# Shaping a minibinder for ribosomal protein uL22

Our target is uL22, a protein of the large ribosomal subunit, from the Terrabacteria group.

Here is its sequence: MANRVRAVARYIRISPYKARLVCNLVKGMRAEEALDVLRFTPKKAARYVAKLIRSAMANAENNYGLSPADLYVVDIRADDGPRYKRVRFAARGRVRPILKRTTHLTVVLEERVSE

And here is our starting minibinder, 78 residues long: PNISEEEEKEIREIVDAELDEANEEIVEELLEEAEEEGLSEEEANKLLEERFDEAQMEILKKNFGQVDKEGFIVYSDQ

Predicted starting complex, target first:
């Protein structure tokens, strides 16, 4: 059976829609290639996705002895997190309620031996 | 670390209450600060957002226990 490592980043302060665009960019890639692509992707979500992939790679190597070079992003998704109530100052000294969205990111890395 | 769905729900309720309290304090402090320093609406809202973000990160860190050096929560399993 192929070895898989899952990592989750929760409560990320980005919109799920914008996060999904970045997730779709790297889905299916070799993990090291995905990191290279994300390094040059000028999106806020790219930093969070790259960090999550690095965390999963480190876990795979440290806990299961898997080679980072053999890991592939077999699944990556952005799910809706809770919305947090905040406020903004508005005209005439008013305080207006707003909602800020969060995102839960999930990545699954799978070992594939390339020969 | 892994927590149960029930534990997570309880922690989220605590987080929501702490955020409400912190948000009220931040608004009061920033209204006073904006008046003293003559901040524009745009400047005050930028500071407000920054302080809300900082408070949210600290409250999440305090209540979920495990936060990496960039201040968000990461779980990993196989």
């Amino acid at each position: 059976m192929a070895n898989r490592v899952r990592a989750v980043a929760r409560y990320i302060r980005i919109s799920p829609y914008k996060a999904r665009l970045v997730c779709n960019l790297v889905k299916g890639m070799r993990a090291e290639e995905a990191l290279d692509v994300l390094r040059f992707t000028p999106k806020k979500a790219a930093r969070y996705v790259a960090k999550l992939i690095r965390s999963a790679m480190a876990n795979a190597e440290n806990n299961y002895g898997l080679s980072p070079a053999d890991l592939y992003v077999v699944d990556i998704r952005a799910d809706d997190g809770p919305r947090y109530k905040r406020v903004r100052f508005a005209a005439r000294g008013r305080v207006r309620p707003i909602l800020k969205r969060t995102t839960h990111l999930t990545v699954v890395l799978e070992e594939r031996v390339s020969e | 670390p892994n927590i149960s769905e029930e534990e997570e729900k309880e922690i989220r309720e605590i987080v929501d209450a702490e955020l409400d309290e912190a948000n009220e304090e931040i608004v009061e402090e920033l209204l006073e600060e904006a008046e003293e320093e003559g901040l524009s609406e745009e400047e005050a809202n930028k500071l407000l957002e920054e302080r809300f973000d900082e408070a949210q990160m600290e409250i999440l860190k305090k209540n979920f226990g495990q936060v990496d050096k960039e201040g968000f929560i990461v779980y990993s399993d196989q």

The site spans the target's strand from Arg6 to Ile12, a helical face around Lys51, and another strand from Tyr84 to Phe89. The binder meets it with two helices, a loop and a short strand. Computation, rather than measurement, supplies every structure and every verdict on binding. Each design makes substitutions in the best binder so far, which we call the parent sequence.

## 1. Glu24→Asp and Asp77→Ile

We build the Glu24→Asp, Asp77→Ile variant from the starting sequence, and it is predicted to be a much stronger binder. In the binder's first helix, Glu24 has no lasting partner, whereas Asp24 forms a salt bridge with target Lys85. On the binder's strand, Ile77 keeps the backbone hydrogen bond to target Arg6 and trades a salt bridge with that residue for packing against Arg6 and Val8.

Isoleucine generally suits strands, but the whole pose shifts, so we cannot credit either substitution alone. Both go forward.

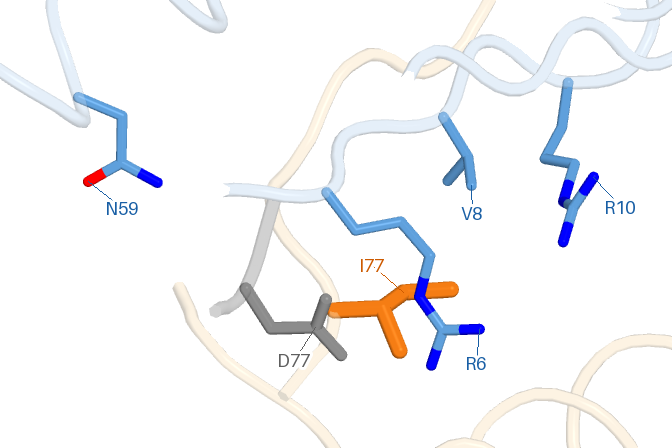
Asp77→Ile beside target Arg6, Val8, Arg10 and Asn59, with the old side chain gray, the new one orange and the target's residues blue. Only one of the repeated predictions is pictured each time, with dashes for its possible hydrogen bonds; the text goes by what most predictions agree on, which may be fewer bonds.

## 2. Leu30→Val

Versus the parent sequence, the Leu30→Val variant is expected to be an equally good binder. Neither side chain engages the target consistently from this spot in the first helix, which probably explains the tolerance. We keep leucine.

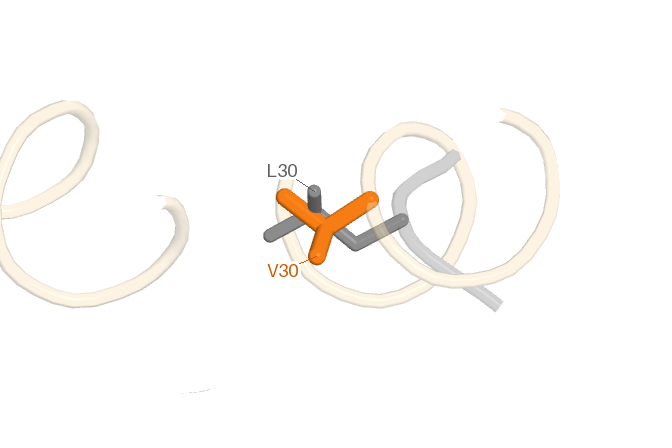
Leu30→Val, with no target residue near enough to draw.

## 3. Glu8→Arg

For Glu8→Arg, the prediction is a large impairment. Glu8, in the binder's first helix, forms a salt bridge with target Arg10, while arginine finds no stable partner. The bridge from binder Glu5 to target Arg6 also disappears. Reversing the charge plausibly turns attraction into repulsion, and the parent sequence stands.

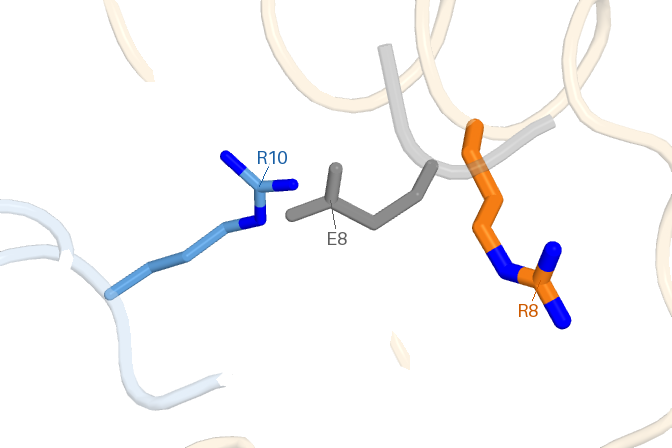
Glu8→Arg beside target Arg10.

## 4. Glu5→Leu

The flag on Glu5→Leu is little or no change in predicted affinity. Leucine gives up the salt bridge from this first-helix position to target Arg6, so that pairing appears dispensable. With nothing gained, Glu5 stays.

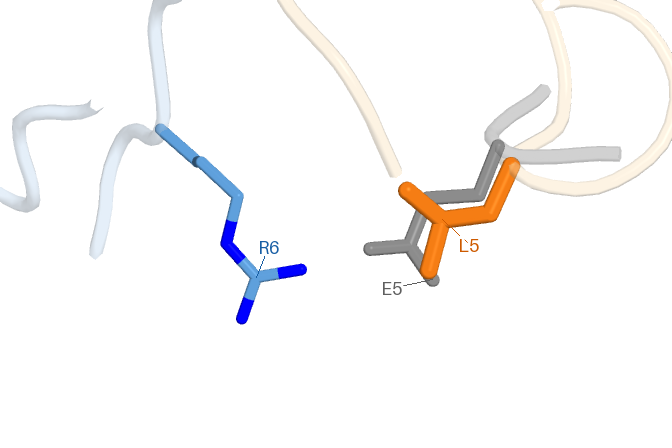
Glu5→Leu beside target Arg6.

## 5. Asn23→Trp

Now we turn to Asn23→Trp, and modelled binding worsens sharply. From the binder's first helix, Asn23 rests against target Tyr84 and Lys85 and hydrogen-bonds to the Lys85 backbone. Tryptophan retains only the Tyr84 contact. The likely reading is that a bulky ring cannot reproduce the close fit of a small amide. We keep asparagine.

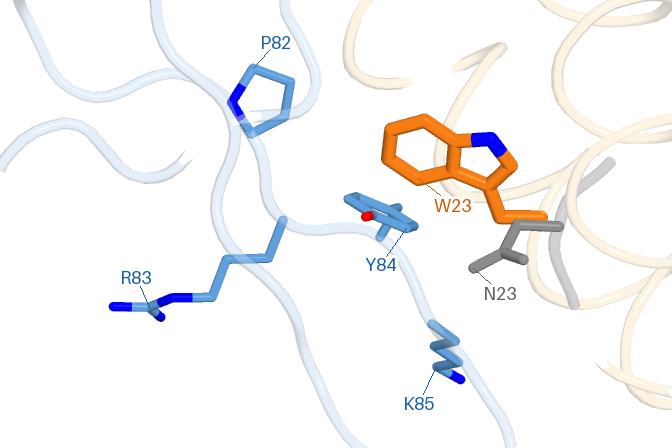
Asn23→Trp beside target Pro82, Arg83, Tyr84 and Lys85.

## 6. Val74→Ile

Val74→Ile is predicted to leave this binder better able to bind the target. On the binder's strand, valine contacts only target Ala9, while isoleucine also reaches Lys51 and Leu52 in the target's helix. The extra carbon probably fills space between strand and helix while preserving the branched shape that strands favor. Ile74 joins the parent sequence.

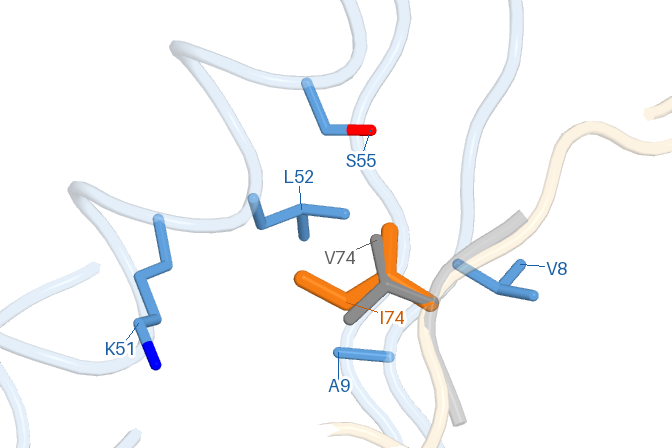
Val74→Ile among target Val8, Ala9, Lys51, Leu52 and Ser55.

## 7. Phe72→Trp and Tyr75→Trp

We build the Phe72→Trp, Tyr75→Trp variant from the parent sequence, and it is computed to be the weaker binder. Phe72, in the binder's loop, nestles against target Ala9, Ile12 and Tyr48. Tyr75, on the binder's strand, lies against target Val8 and Arg10 and hydrogen-bonds with both, pairing with Val8 through the backbone.

The tryptophans merely graze the target, and binder Ile73 loses its backbone bond to target Arg10. The larger rings seem to disrupt strand pairing, though we cannot say which is responsible. Neither is kept.

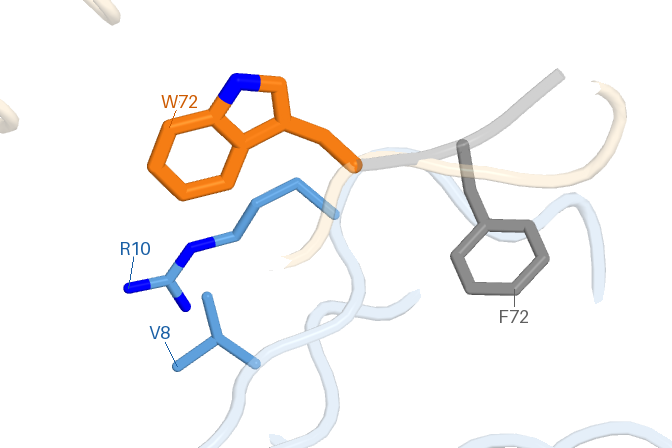
Phe72→Trp with target Val8 and Arg10, the old binder laid onto the new pose.

## 8. Ser76→Ala

Compared with the parent sequence, Ser76→Ala is expected to bind about as well. Serine, on the binder's strand, hydrogen-bonds to target Asn59. Alanine lacks the hydroxyl and only brushes target Arg6, Ala7 and Asn59, so that bond apparently contributes little. Serine remains.

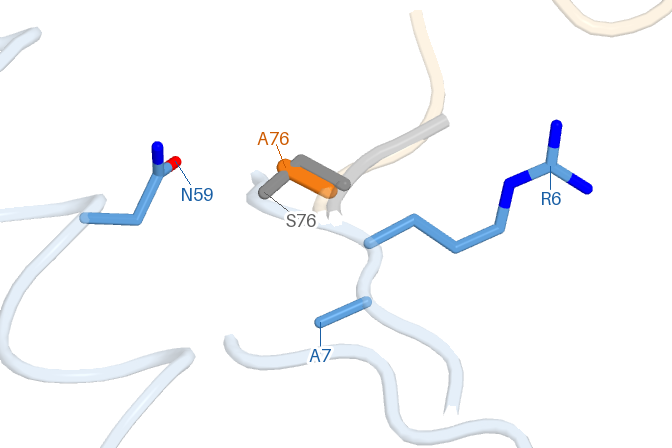
Ser76→Ala near target Arg6, Ala7 and Asn59.

## 9. Asp16→Pro and Glu41→Asp

For Asp16→Pro with Glu41→Asp, the prediction is a severe impairment. In the binder's first helix, proline replaces a hydrogen bond to target Tyr11 with packing against Tyr11 and Pro82. In the second helix, Asp41 still contacts target Phe89 but loses glutamate's salt bridge and packing with target Arg88.

Proline may distort the helix, and aspartate may be too short, but this design cannot separate those effects. We drop both.

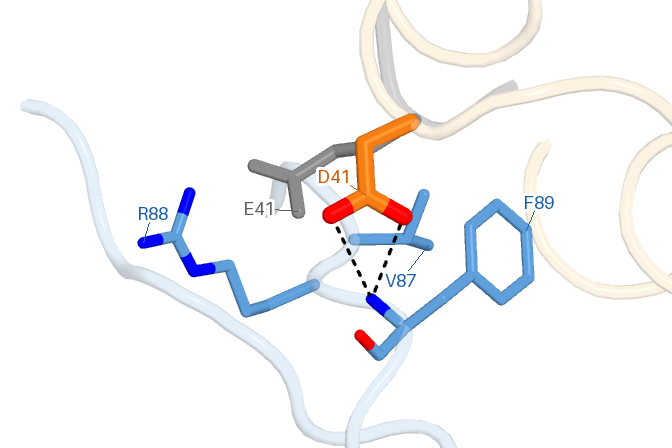
Glu41→Asp beside target Val87, Arg88 and Phe89.

## 10. Leu39→Phe

The call on Leu39→Phe is essentially unchanged computed affinity. From the loop between the binder's helices, either residue just skims target Phe89, so the aromatic ring seems to find nothing more to grip. Leucine stays.

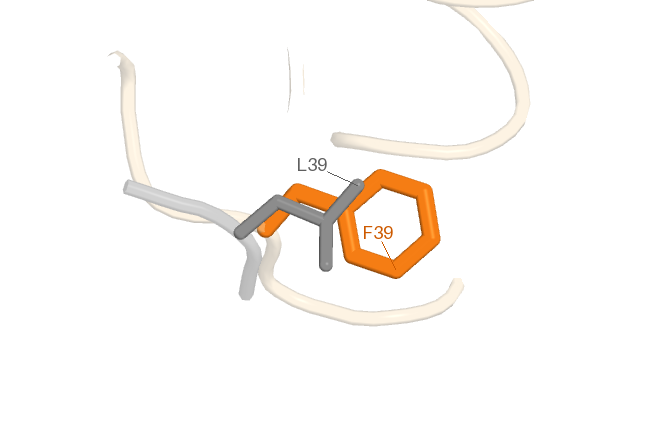
Leu39→Phe, with no target residue within drawing range.

## 11. Asn23→Gln

Here the substitution is Asn23→Gln, and predicted binding worsens. Glutamine preserves this helix position's hydrogen bond to the target's Lys85 backbone and its contact with Tyr84. Like tryptophan, however, it loses the packing against Lys85. That suggests side-chain length matters alongside hydrogen bonding, and we retain asparagine.

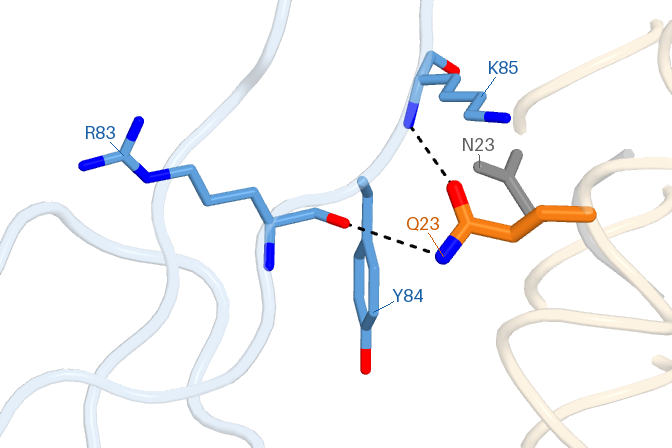
Asn23→Gln beside target Arg83, Tyr84 and Lys85.

## 12. Glu8→Asp

Glu8→Asp is expected to leave the binder better able to hold its target. Both acids form the salt bridge from the first helix to target Arg10, and elsewhere binder Ile74 gains contact with target Ser55. Given the arginine result, negative charge seems important here, although the contacts do not clearly explain why the shorter acid does better. Asp8 goes forward.

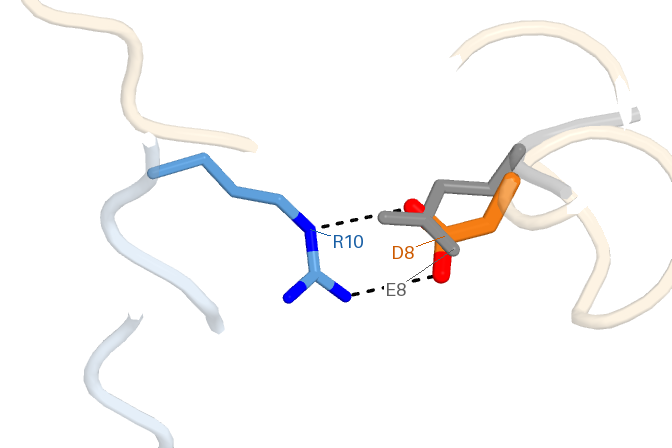
Glu8→Asp beside target Arg10.

## 13. Lys46→Glu

Built from the updated parent sequence, the Lys46→Glu variant is predicted to bind neither more strongly nor more weakly. This second-helix position has no persistent target partner with either charge, which probably explains its indifference. We keep lysine.

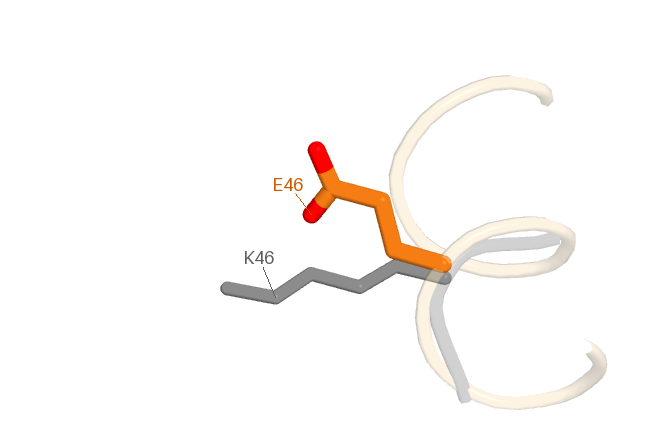
Lys46→Glu, with no target residue close enough to show.

## 14. Ile73→Val

Against the parent sequence, Ile73→Val is modelled as an equally good binder. Both strand residues pair with the backbone of target Arg10 and lean against that residue, so isoleucine's extra carbon appears unnecessary. The parent sequence is unchanged.

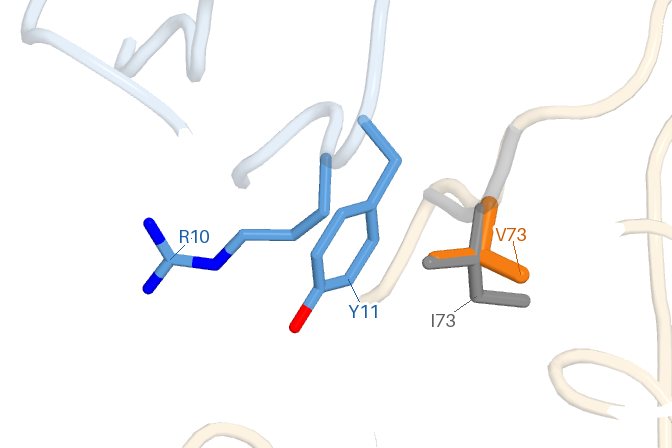
Ile73→Val beside target Arg10 and Tyr11.

## 15. Asn23→His and Ile73→Tyr

For Asn23→His with Ile73→Tyr, the computed outcome is a large impairment. His23, in the binder's first helix, still touches target Tyr84 but loses both the packing and the backbone hydrogen bond with Lys85. Tyr73, on the binder's strand, keeps its backbone pairing with target Arg10 but no longer packs there.

The histidine's losses echo those of tryptophan at that position, yet either substitution could contribute. Neither is adopted.

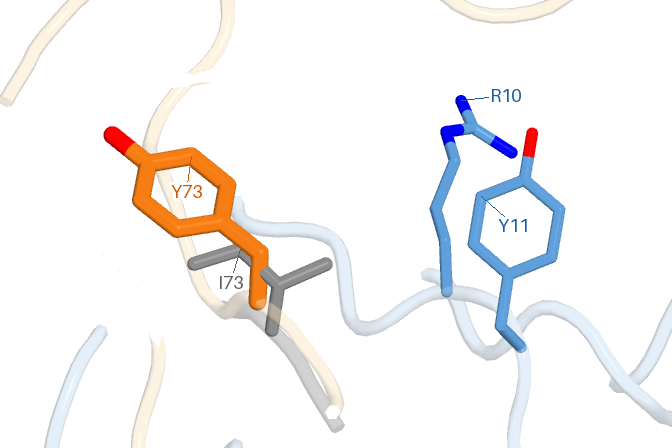
Ile73→Tyr beside target Arg10 and Tyr11.

## 16. Asp68→Glu and Ile73→Val

The flag on Asp68→Glu with Ile73→Val is no appreciable change in predicted affinity. In the binder's loop, the longer acid maintains the salt bridge to target Lys51, while valine again preserves the strand's contacts with target Arg10. Since valine alone is neutral, either acid probably serves at position 68. We carry neither substitution forward.

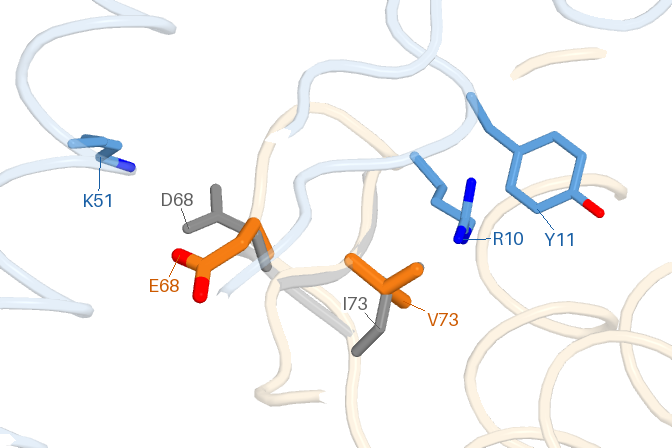
Ile73→Val and Asp68→Glu with target Arg10, Tyr11 and Lys51.

## 17. Glu49→Asp and Asp53→Gln

We turn to Glu49→Asp with Asp53→Gln, and modelled binding holds. Both sit in the binder's second helix. Asp49 keeps the salt bridge to target Arg86 but lets go of target Arg13 and Tyr84. Gln53 reduces its position's salt bridge with target Arg13 to a glancing touch.

Binder Asn45 gains packing against target Val87, but the contacts do not fully explain why those losses cost so little. The parent sequence stands.

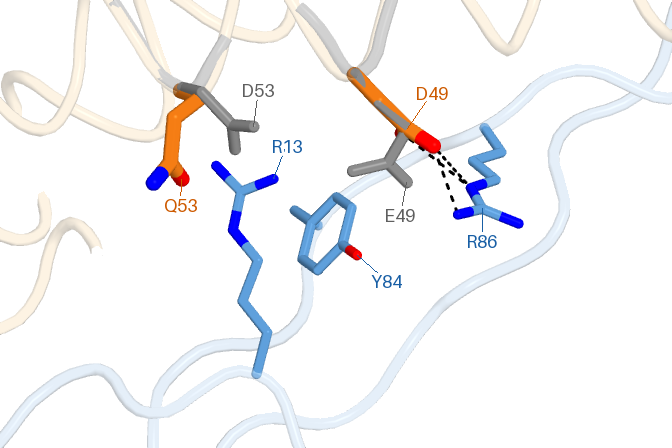
Glu49→Asp and Asp53→Gln with target Arg13, Tyr84 and Arg86.

## What uL22 wants from a binder

Our best binder is design 12, which carries Glu8→Asp, Glu24→Asp, Val74→Ile and Asp77→Ile. It is predicted to bind far better than the start, with a confidently modelled interface.

Here is its sequence: PNISEEEDKEIREIVDAELDEANDEIVEELLEEAEEEGLSEEEANKLLEERFDEAQMEILKKNFGQVDKEGFIIYSIQ

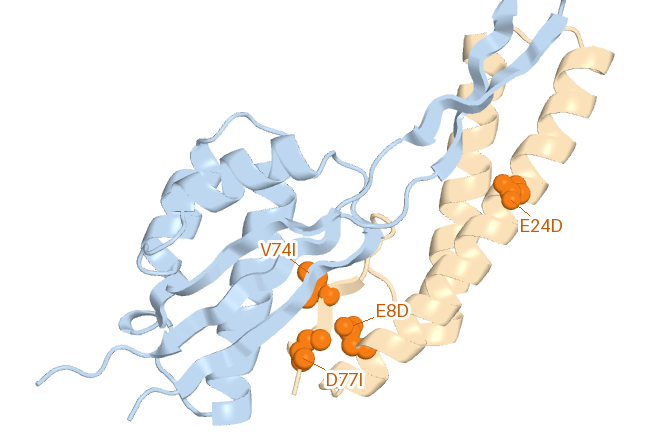
The whole final complex, with the target pale blue, the binder pale orange and the side chains that differ from the start as orange spheres.

The predictions favor a binder strand whose positions 73, 75 and 77 pair with the backbone of target Arg10, Val8 and Arg6. They prefer isoleucine to valine at binder position 74, accept either at 73, and favor keeping Phe72 and Tyr75. Ile77 and Asp24 are supported only as a pair.

On the binder's first helix, the predictions favor an acid at position 8, preferably aspartate, facing target Arg10, and asparagine at 23, fitted against target Tyr84 and Lys85. Acids complement much of this positively charged site, though the salt bridges from binder Glu5 and Asp53 appear dispensable. Binder positions 30, 39, 46, 68 and 76 tolerate the substitutions tried.

The predictions argue against arginine at binder position 8, larger side chains at 23, and tryptophans at 72 and 75 together. They also disfavor Pro16 combined with Asp41, and His23 combined with Tyr73.